The starting design is a 94-residue minibinder set against a small CPxCG-related zinc finger protein from Natrialbaceae.

Target: MKVGQHEVQEQHYTVLECPACETERKAYHLGTASDGRVGWVCGVCTAEILEDPETGELQRASEVSDSE

Starting design: GRLRRFLIFAGPDPDDGKVYTIDASREELERLVENPEVVEDEDGNIYVRLGNHLFPIPDSNGRVVSPRKSASKYVELRNKKYPLFIKESAFLLQ

Predicted complex (target, then binder):
């Protein structure tokens, strides 16, 4: 079998203070949101996190519903 | 259906786990995860198979699995369990 020919992609990570866990965790890159913030997901609690790329400020995307 | 992004958390905990993404419709994803399998190649590398897709999955290395609360699924090979947690990302990406 050949590995890596599928549409599944491994996400790279960084270490950041997860605002939900309130401690340093590996967080996996999701990409850039439409407002320019960088998205991550905590590897432990799976909270989605927004990072301001200019300030480094981290915020939970707990109110990330598109309807809001 | 419309393509969505799903996050696949493979492995027991953040130190040994991997996260993968897949873009699929919800219906396609549900079909892919209906019967997940863990397979081993001739060199002993461990993979999860979802339909025709293979991706590496970390072995627990005999450690007690550190829960991500609870895995969405466990797939078993030779009395070892390989946890998977799958979540649709709510993130709108460019």
């Amino acid at each position: 079998m050949k590995v890596g020919q599928h549409e599944v992609q491994e996400q790279h990570y960084t270490v950041l203070e997860c605002p939900a866990c309130e401690t340093e965790r590996k967080a996996y890159h999701l990409g850039t949101a439409s407002d320019g913030r960088v998205g991550w997901v905590c590897g432990v609690c799976t909270a989605e996190i927004l990072e301001d790329p200019e300030t480094g400020e981290l915020q939970r995307a707990s109110e990330v519903s598109d309807s809001e | 259906g419309r393509l969505r992004r799903f996050l696949i958390f493979a492995g027991p905990d953040p130190d040994d786990g991997k996260v993968y993404t897949i873009d699929a419709s919800r219906e396609e994803l549900e079909r892919l995860v209906e019967n997940p399998e863990v397979v081993e190649d001739e060199d002993g590398n461990i993979y999860v198979r979802l339909g025709n897709h293979l991706f590496p999955i970390p072995d627990s290395n005999g450690r007690v699995v550190s829960p991500r609360k609870s895995a969405s699924k466990y797939v078993e090979l030779r009395n070892k369990k390989y946890p998977l947690f799958i979540k649709e990302s709510a993130f709108l990406l460019q």

The binder's second strand runs along target Val8 to Gln11, pairing backbones through Val19 and Thr21 while Tyr20 packs alongside. Binder Leu7, Phe9 and Phe91 cover a patch including target Leu30, Val41 and Leu50. Nothing here is measured: every structure and effect on binding is a model's prediction. Each design places substitutions in the incumbent, the best binder so far.

## Design 1

Problem: How do L7I and A90L affect predicted affinity?

Solution: It increases, and this becomes the incumbent. Ile7 keeps leucine's packing on target Leu30 and Val41 and adds Glu48. Leu90 retains the backbone hydrogen bond to target Glu48 and now packs on it, Ala61 and Ser62. Binder Lys87 gains a salt bridge to Glu48. Fuller coverage here may help, though neither substitution is isolated.

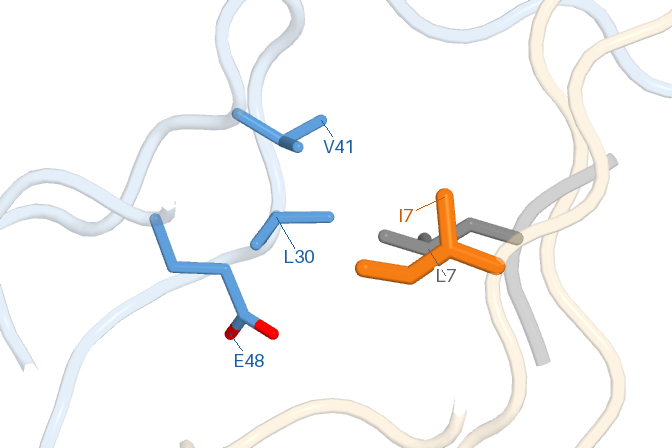
L7I, old side chain gray and new orange, with target Leu30, Val41 and Glu48 in blue. Only one of the repeated predictions is pictured each time, with dashes for its possible hydrogen bonds; the text follows the consensus of the predictions, so the two can differ.

## Design 2

Problem: What change in predicted affinity follows V19D, Y20S and S89Y?

Solution: It falls sharply, with no reliable pose. In the incumbent, Val19 packs on target Gln11 and Tyr28, Tyr20 covers Val8 to Glu10, and Ser89 hydrogen-bonds to Glu48. A charged aspartate and a small serine probably replace that packing poorly.

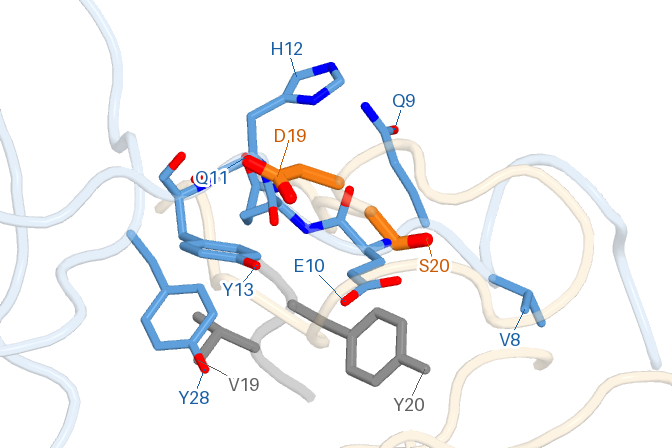
V19D and Y20S overlaid on the incumbent's pose, near target Val8 to Tyr13 and Tyr28.

## Design 3

Problem: Would Y20E and R68K leave predicted binding unaffected?

Solution: No, it drops, and the placement is uncertain. Glutamate trades Tyr20's ring for a negative charge that target Glu10 may repel. Lysine replaces an arginine that hydrogen-bonds to the backbone of target Gly43.

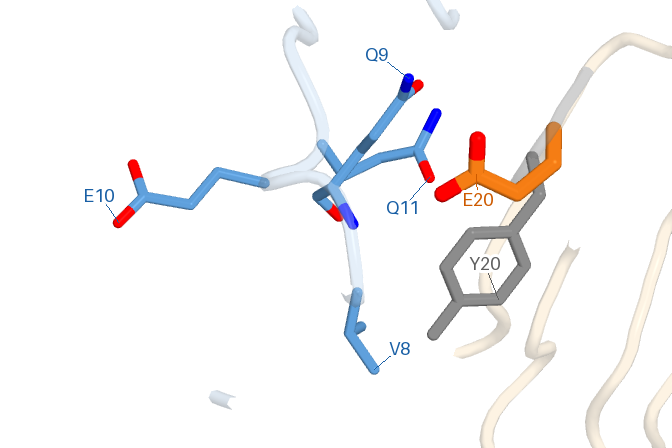
Y20E beside target Val8, Gln9, Glu10 and Gln11.

## Design 4

Problem: What do Y20H, S89G and F91M do to predicted affinity?

Solution: It decreases greatly, leaving no trustworthy pose. Histidine is smaller than Tyr20, glycine lacks the hydroxyl that bonds to target Glu48, and methionine replaces a ring resting on target Leu30, Gly39, Leu50 and Ala61. Any of these could contribute.

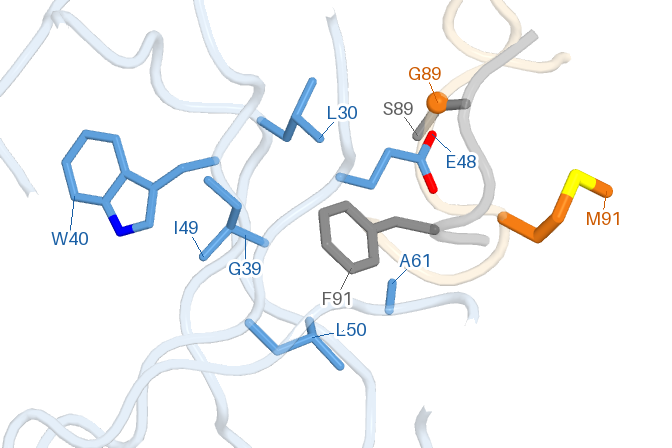
F91M and S89G near target Leu30, Gly39, Glu48, Leu50 and Ala61.

## Design 5

Problem: How does predicted affinity respond to I7L, K18R and F85L?

Solution: It holds steady, and the incumbent stays. In a shifted pose, Leu7 loses target Leu30, Leu85 only grazes Thr46, and Arg18 keeps the Glu10 salt bridge but nears positively charged target Lys26. Binder Lys87 loses its bonds, perhaps offset by new backbone hydrogen bonds to target His6 and Tyr28.

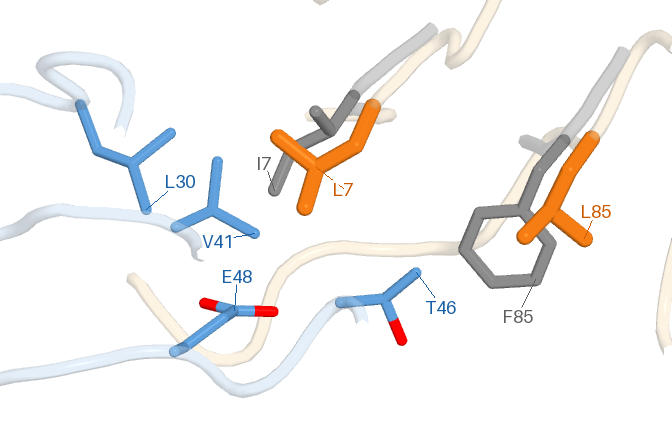
I7L and F85L with target Leu30, Val41, Thr46 and Glu48.

## Design 6

Problem: Is modelled binding indifferent to D15L and R68V?

Solution: No, it weakens, and no pose is dependable. Valine cannot reproduce Arg68's bond to target Gly43. Asp15 bonds to target Lys26 through its backbone, which leucine also has, so losing a negative charge near that lysine may matter more.

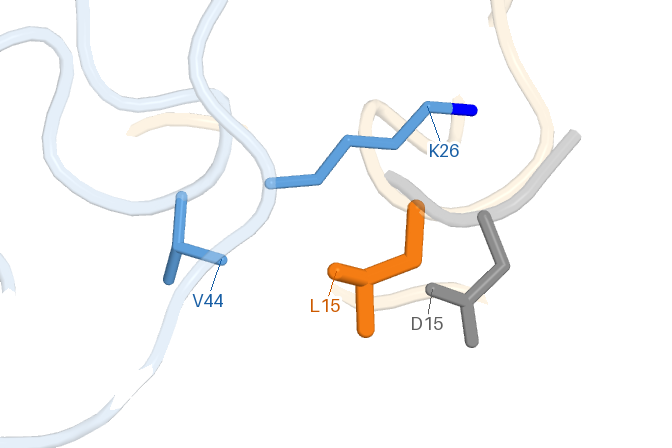
D15L near target Lys26 and Val44.

## Design 7

Problem: What effect do R5Y and R68L have on computed affinity?

Solution: It decreases steeply, and the complex cannot be modelled reliably. The two arginines donate hydrogen bonds to the target backbone, Arg5 at Leu30 and Arg68 at Gly43. Tyrosine has a different geometry, and leucine has no side-chain donor.

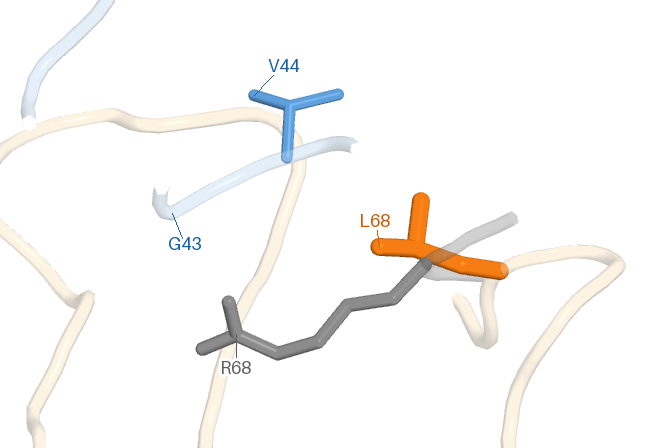
R68L superimposed on the incumbent's pose, by target Gly43 and Val44.

## Design 8

Problem: How does predicted affinity change with P56F and R68D?

Solution: It holds about level, so the incumbent remains. The pose shifts, and neither new residue steadily touches the target, whereas Pro56 contacts target Val8 and Arg68 bonds to Gly43. Arg68 thus appears dispensable, which points toward the accompanying substitutions in designs 3, 6 and 7.

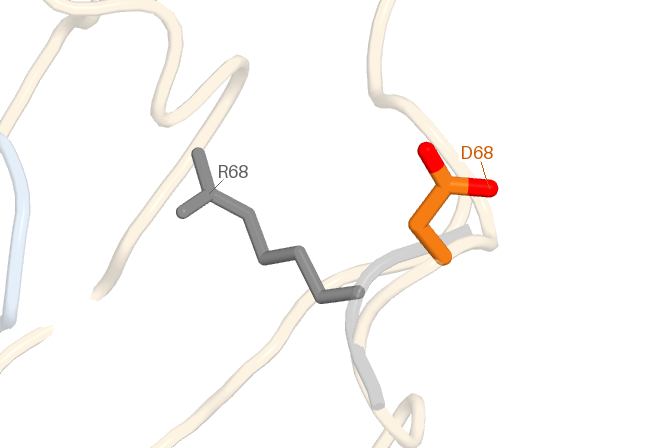
R68D, with the incumbent laid onto the new pose and no target residue close enough to draw.

## Design 9

Problem: Would predicted binding be the same with R5W, P14Y and Y20S?

Solution: No, it drops heavily, with no convincing pose. Besides replacing Arg5's donor group and Tyr20's ring, this design removes Pro14, which packs on target Gly43 and Val44. Proline's rigidity may help shape that loop.

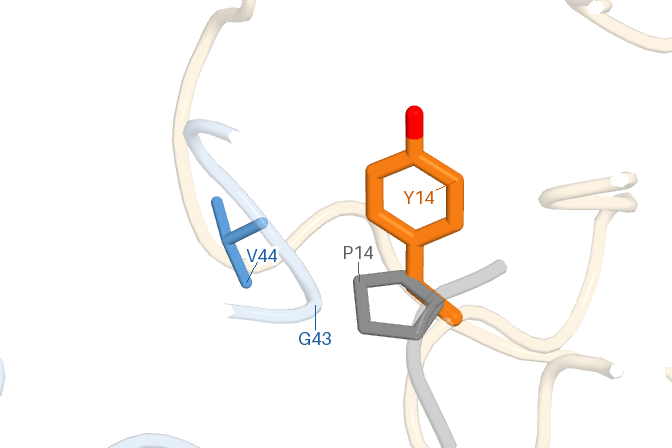
P14Y overlaid on the incumbent's pose, beside target Gly43 and Val44.

## Design 10

Problem: How do N52P and F55N affect modelled affinity?

Solution: It decreases greatly, and the placement is unresolved. The incumbent's contacts explain little: Asn52 has no steady partner and Phe55 only brushes target Val8. The binder's own fold may be disturbed.

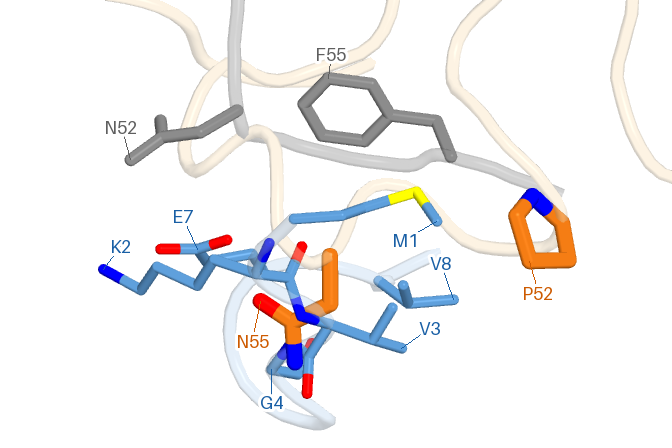
N52P and F55N superimposed on the incumbent's pose, near target Met1 to Gly4, Glu7 and Val8.

## Design 11

Problem: What happens to predicted affinity with L54I and L90A?

Solution: It barely moves, and neither is kept. As the pose shifts, Ile54 exchanges target Met1 for His6 while keeping Val3. Ala90 gives up leucine's packing but retains the backbone bond to target Glu48, suggesting that bulk there is optional.

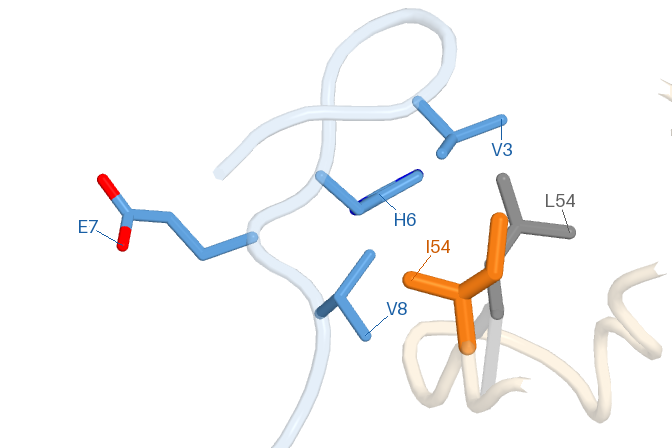
L54I, with the incumbent laid onto the new pose, near target Val3, His6, Glu7 and Val8.

## Design 12

Problem: Do R5Y and P14L leave computed binding untouched?

Solution: No, it drops, without a credible pose. Arg5's bond to target Leu30 and Pro14's fit against target Gly43 and Val44 are again at stake, and their shares cannot be separated.

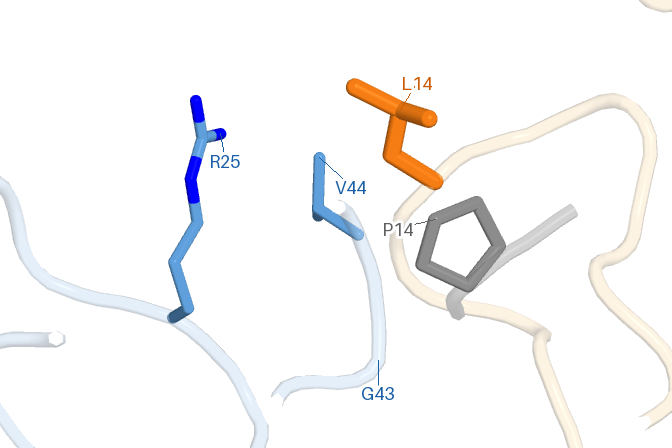
P14L with target Arg25, Gly43 and Val44.

## Design 13

Problem: What effect do V19I, S70L and L90R have on predicted affinity?

Solution: It decreases, and the pose is doubtful. Isoleucine may crowd Val19's place against target Gln11 and Tyr28. Leucine enlarges a serine that skims target Cys45 and Thr46, and arginine puts a charge where Leu90 packs. The cause remains open.

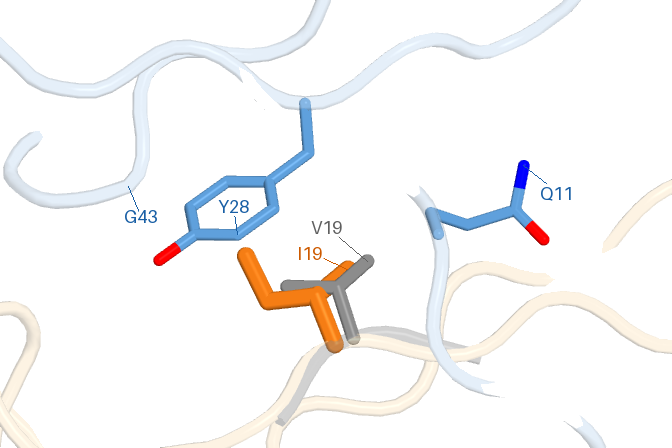
V19I beside target Gln11, Tyr28 and Gly43.

## Design 14

Problem: How does predicted affinity respond to G17P, K18R and L92P?

Solution: It rises greatly, giving a new incumbent. Where glycine hardly reaches target Tyr28, Pro17 makes a backbone hydrogen bond to it and packs on Gly43. Arg18 packs on target Glu10 without lysine's salt bridge, and binder Asp16, replacing Asp15 as partner, forms a salt bridge with target Lys26. Position 92 has no steady contact before or after. Loop stiffening by the prolines is a plausible but unisolated cause.

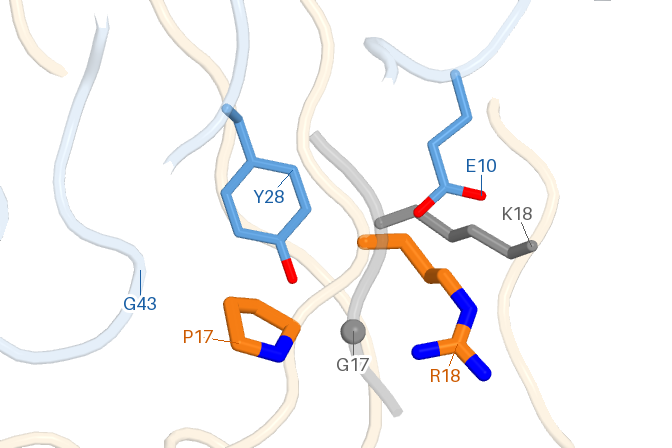
G17P and K18R with target Glu10, Tyr28 and Gly43.

## Design 15

Problem: Is predicted binding unaffected by N79G and S89V?

Solution: No, it rises, and both are carried forward. Val89 trades serine's hydrogen bond to target Glu48 for nonpolar packing on Leu30. Binder Pro92 now pairs backbones with target Ser34, and Leu93 packs on Gly31, suggesting a better seated tail. Position 79 makes no steady contact either way, but could act indirectly.

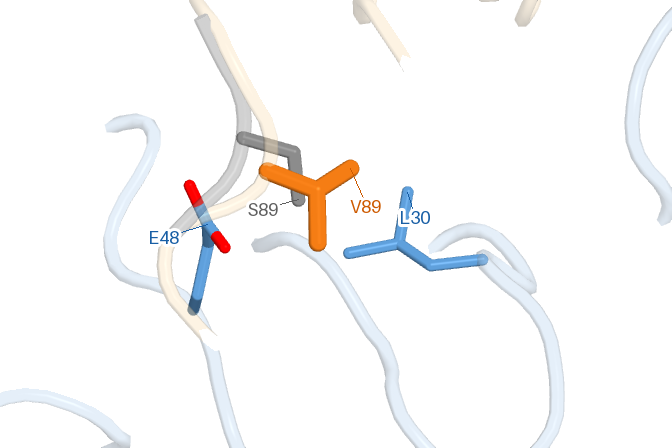
S89V near target Leu30 and Glu48.

## Design 16

Problem: How do I7T and L90I affect computed affinity?

Solution: There is no discernible effect, and the incumbent stands. The smaller Thr7 keeps target Leu30 but loses Val41 and Glu48. Ile90 preserves the Glu48 contacts and adds target Ala61 and Ser62, possibly compensating.

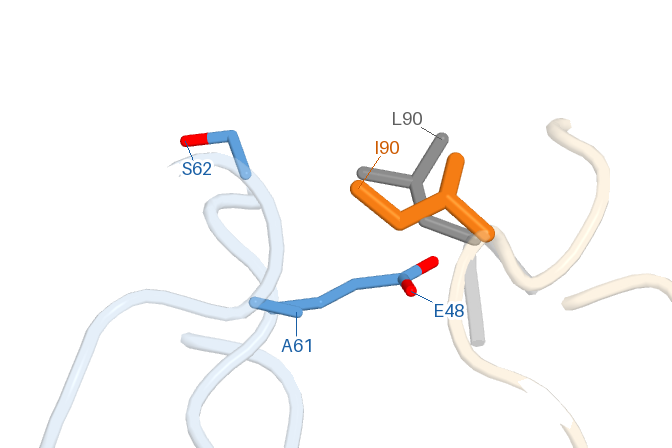
L90I with target Glu48, Ala61 and Ser62.

## What this target wants

Design 15 is best overall, carrying L7I, G17P, K18R, N79G, S89V, A90L and L92P. Its interface is confidently modelled, and its predicted binding far exceeds the starting design's.

Final design: GRLRRFIIFAGPDPDDPRVYTIDASREELERLVENPEVVEDEDGNIYVRLGNHLFPIPDSNGRVVSPRKSASKYVELRGKKYPLFIKEVLFPLQ

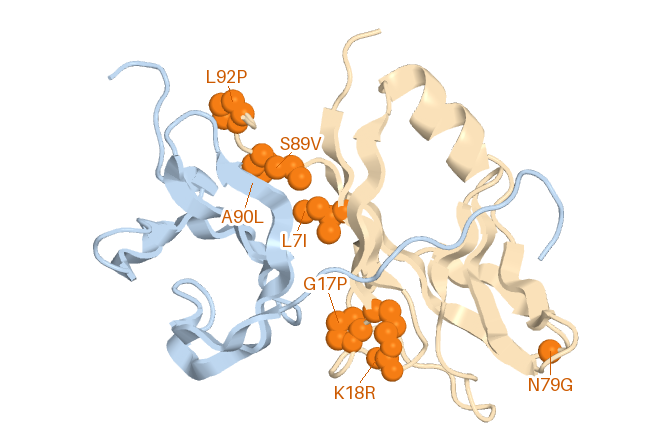
The final complex, target pale blue and binder pale orange, with side chains that differ from the start as orange spheres.

The predictions favor backbone pairing with target His6, Val8 and Gln11, with a compact binder Val19 against target Tyr28 and an aromatic Tyr20 over Val8 to Glu10. They favor nonpolar binder side chains at 7, 9, 89 and 91 on the patch around target Leu30, Val41 and Leu50, and a proline-bearing tail along Gly31 to Ser34. The best loop has Pro17 on target Gly43 and Asp16 by Lys26, while binder Lys87 complements target Glu48.

Binder positions 7, 68 and 90 tolerate some variation. The predictions discourage replacing binder Arg5, Pro14, Asp15, Val19 or Tyr20, or making Asn52 and Phe55 proline and asparagine, although each warning rests on combined substitutions.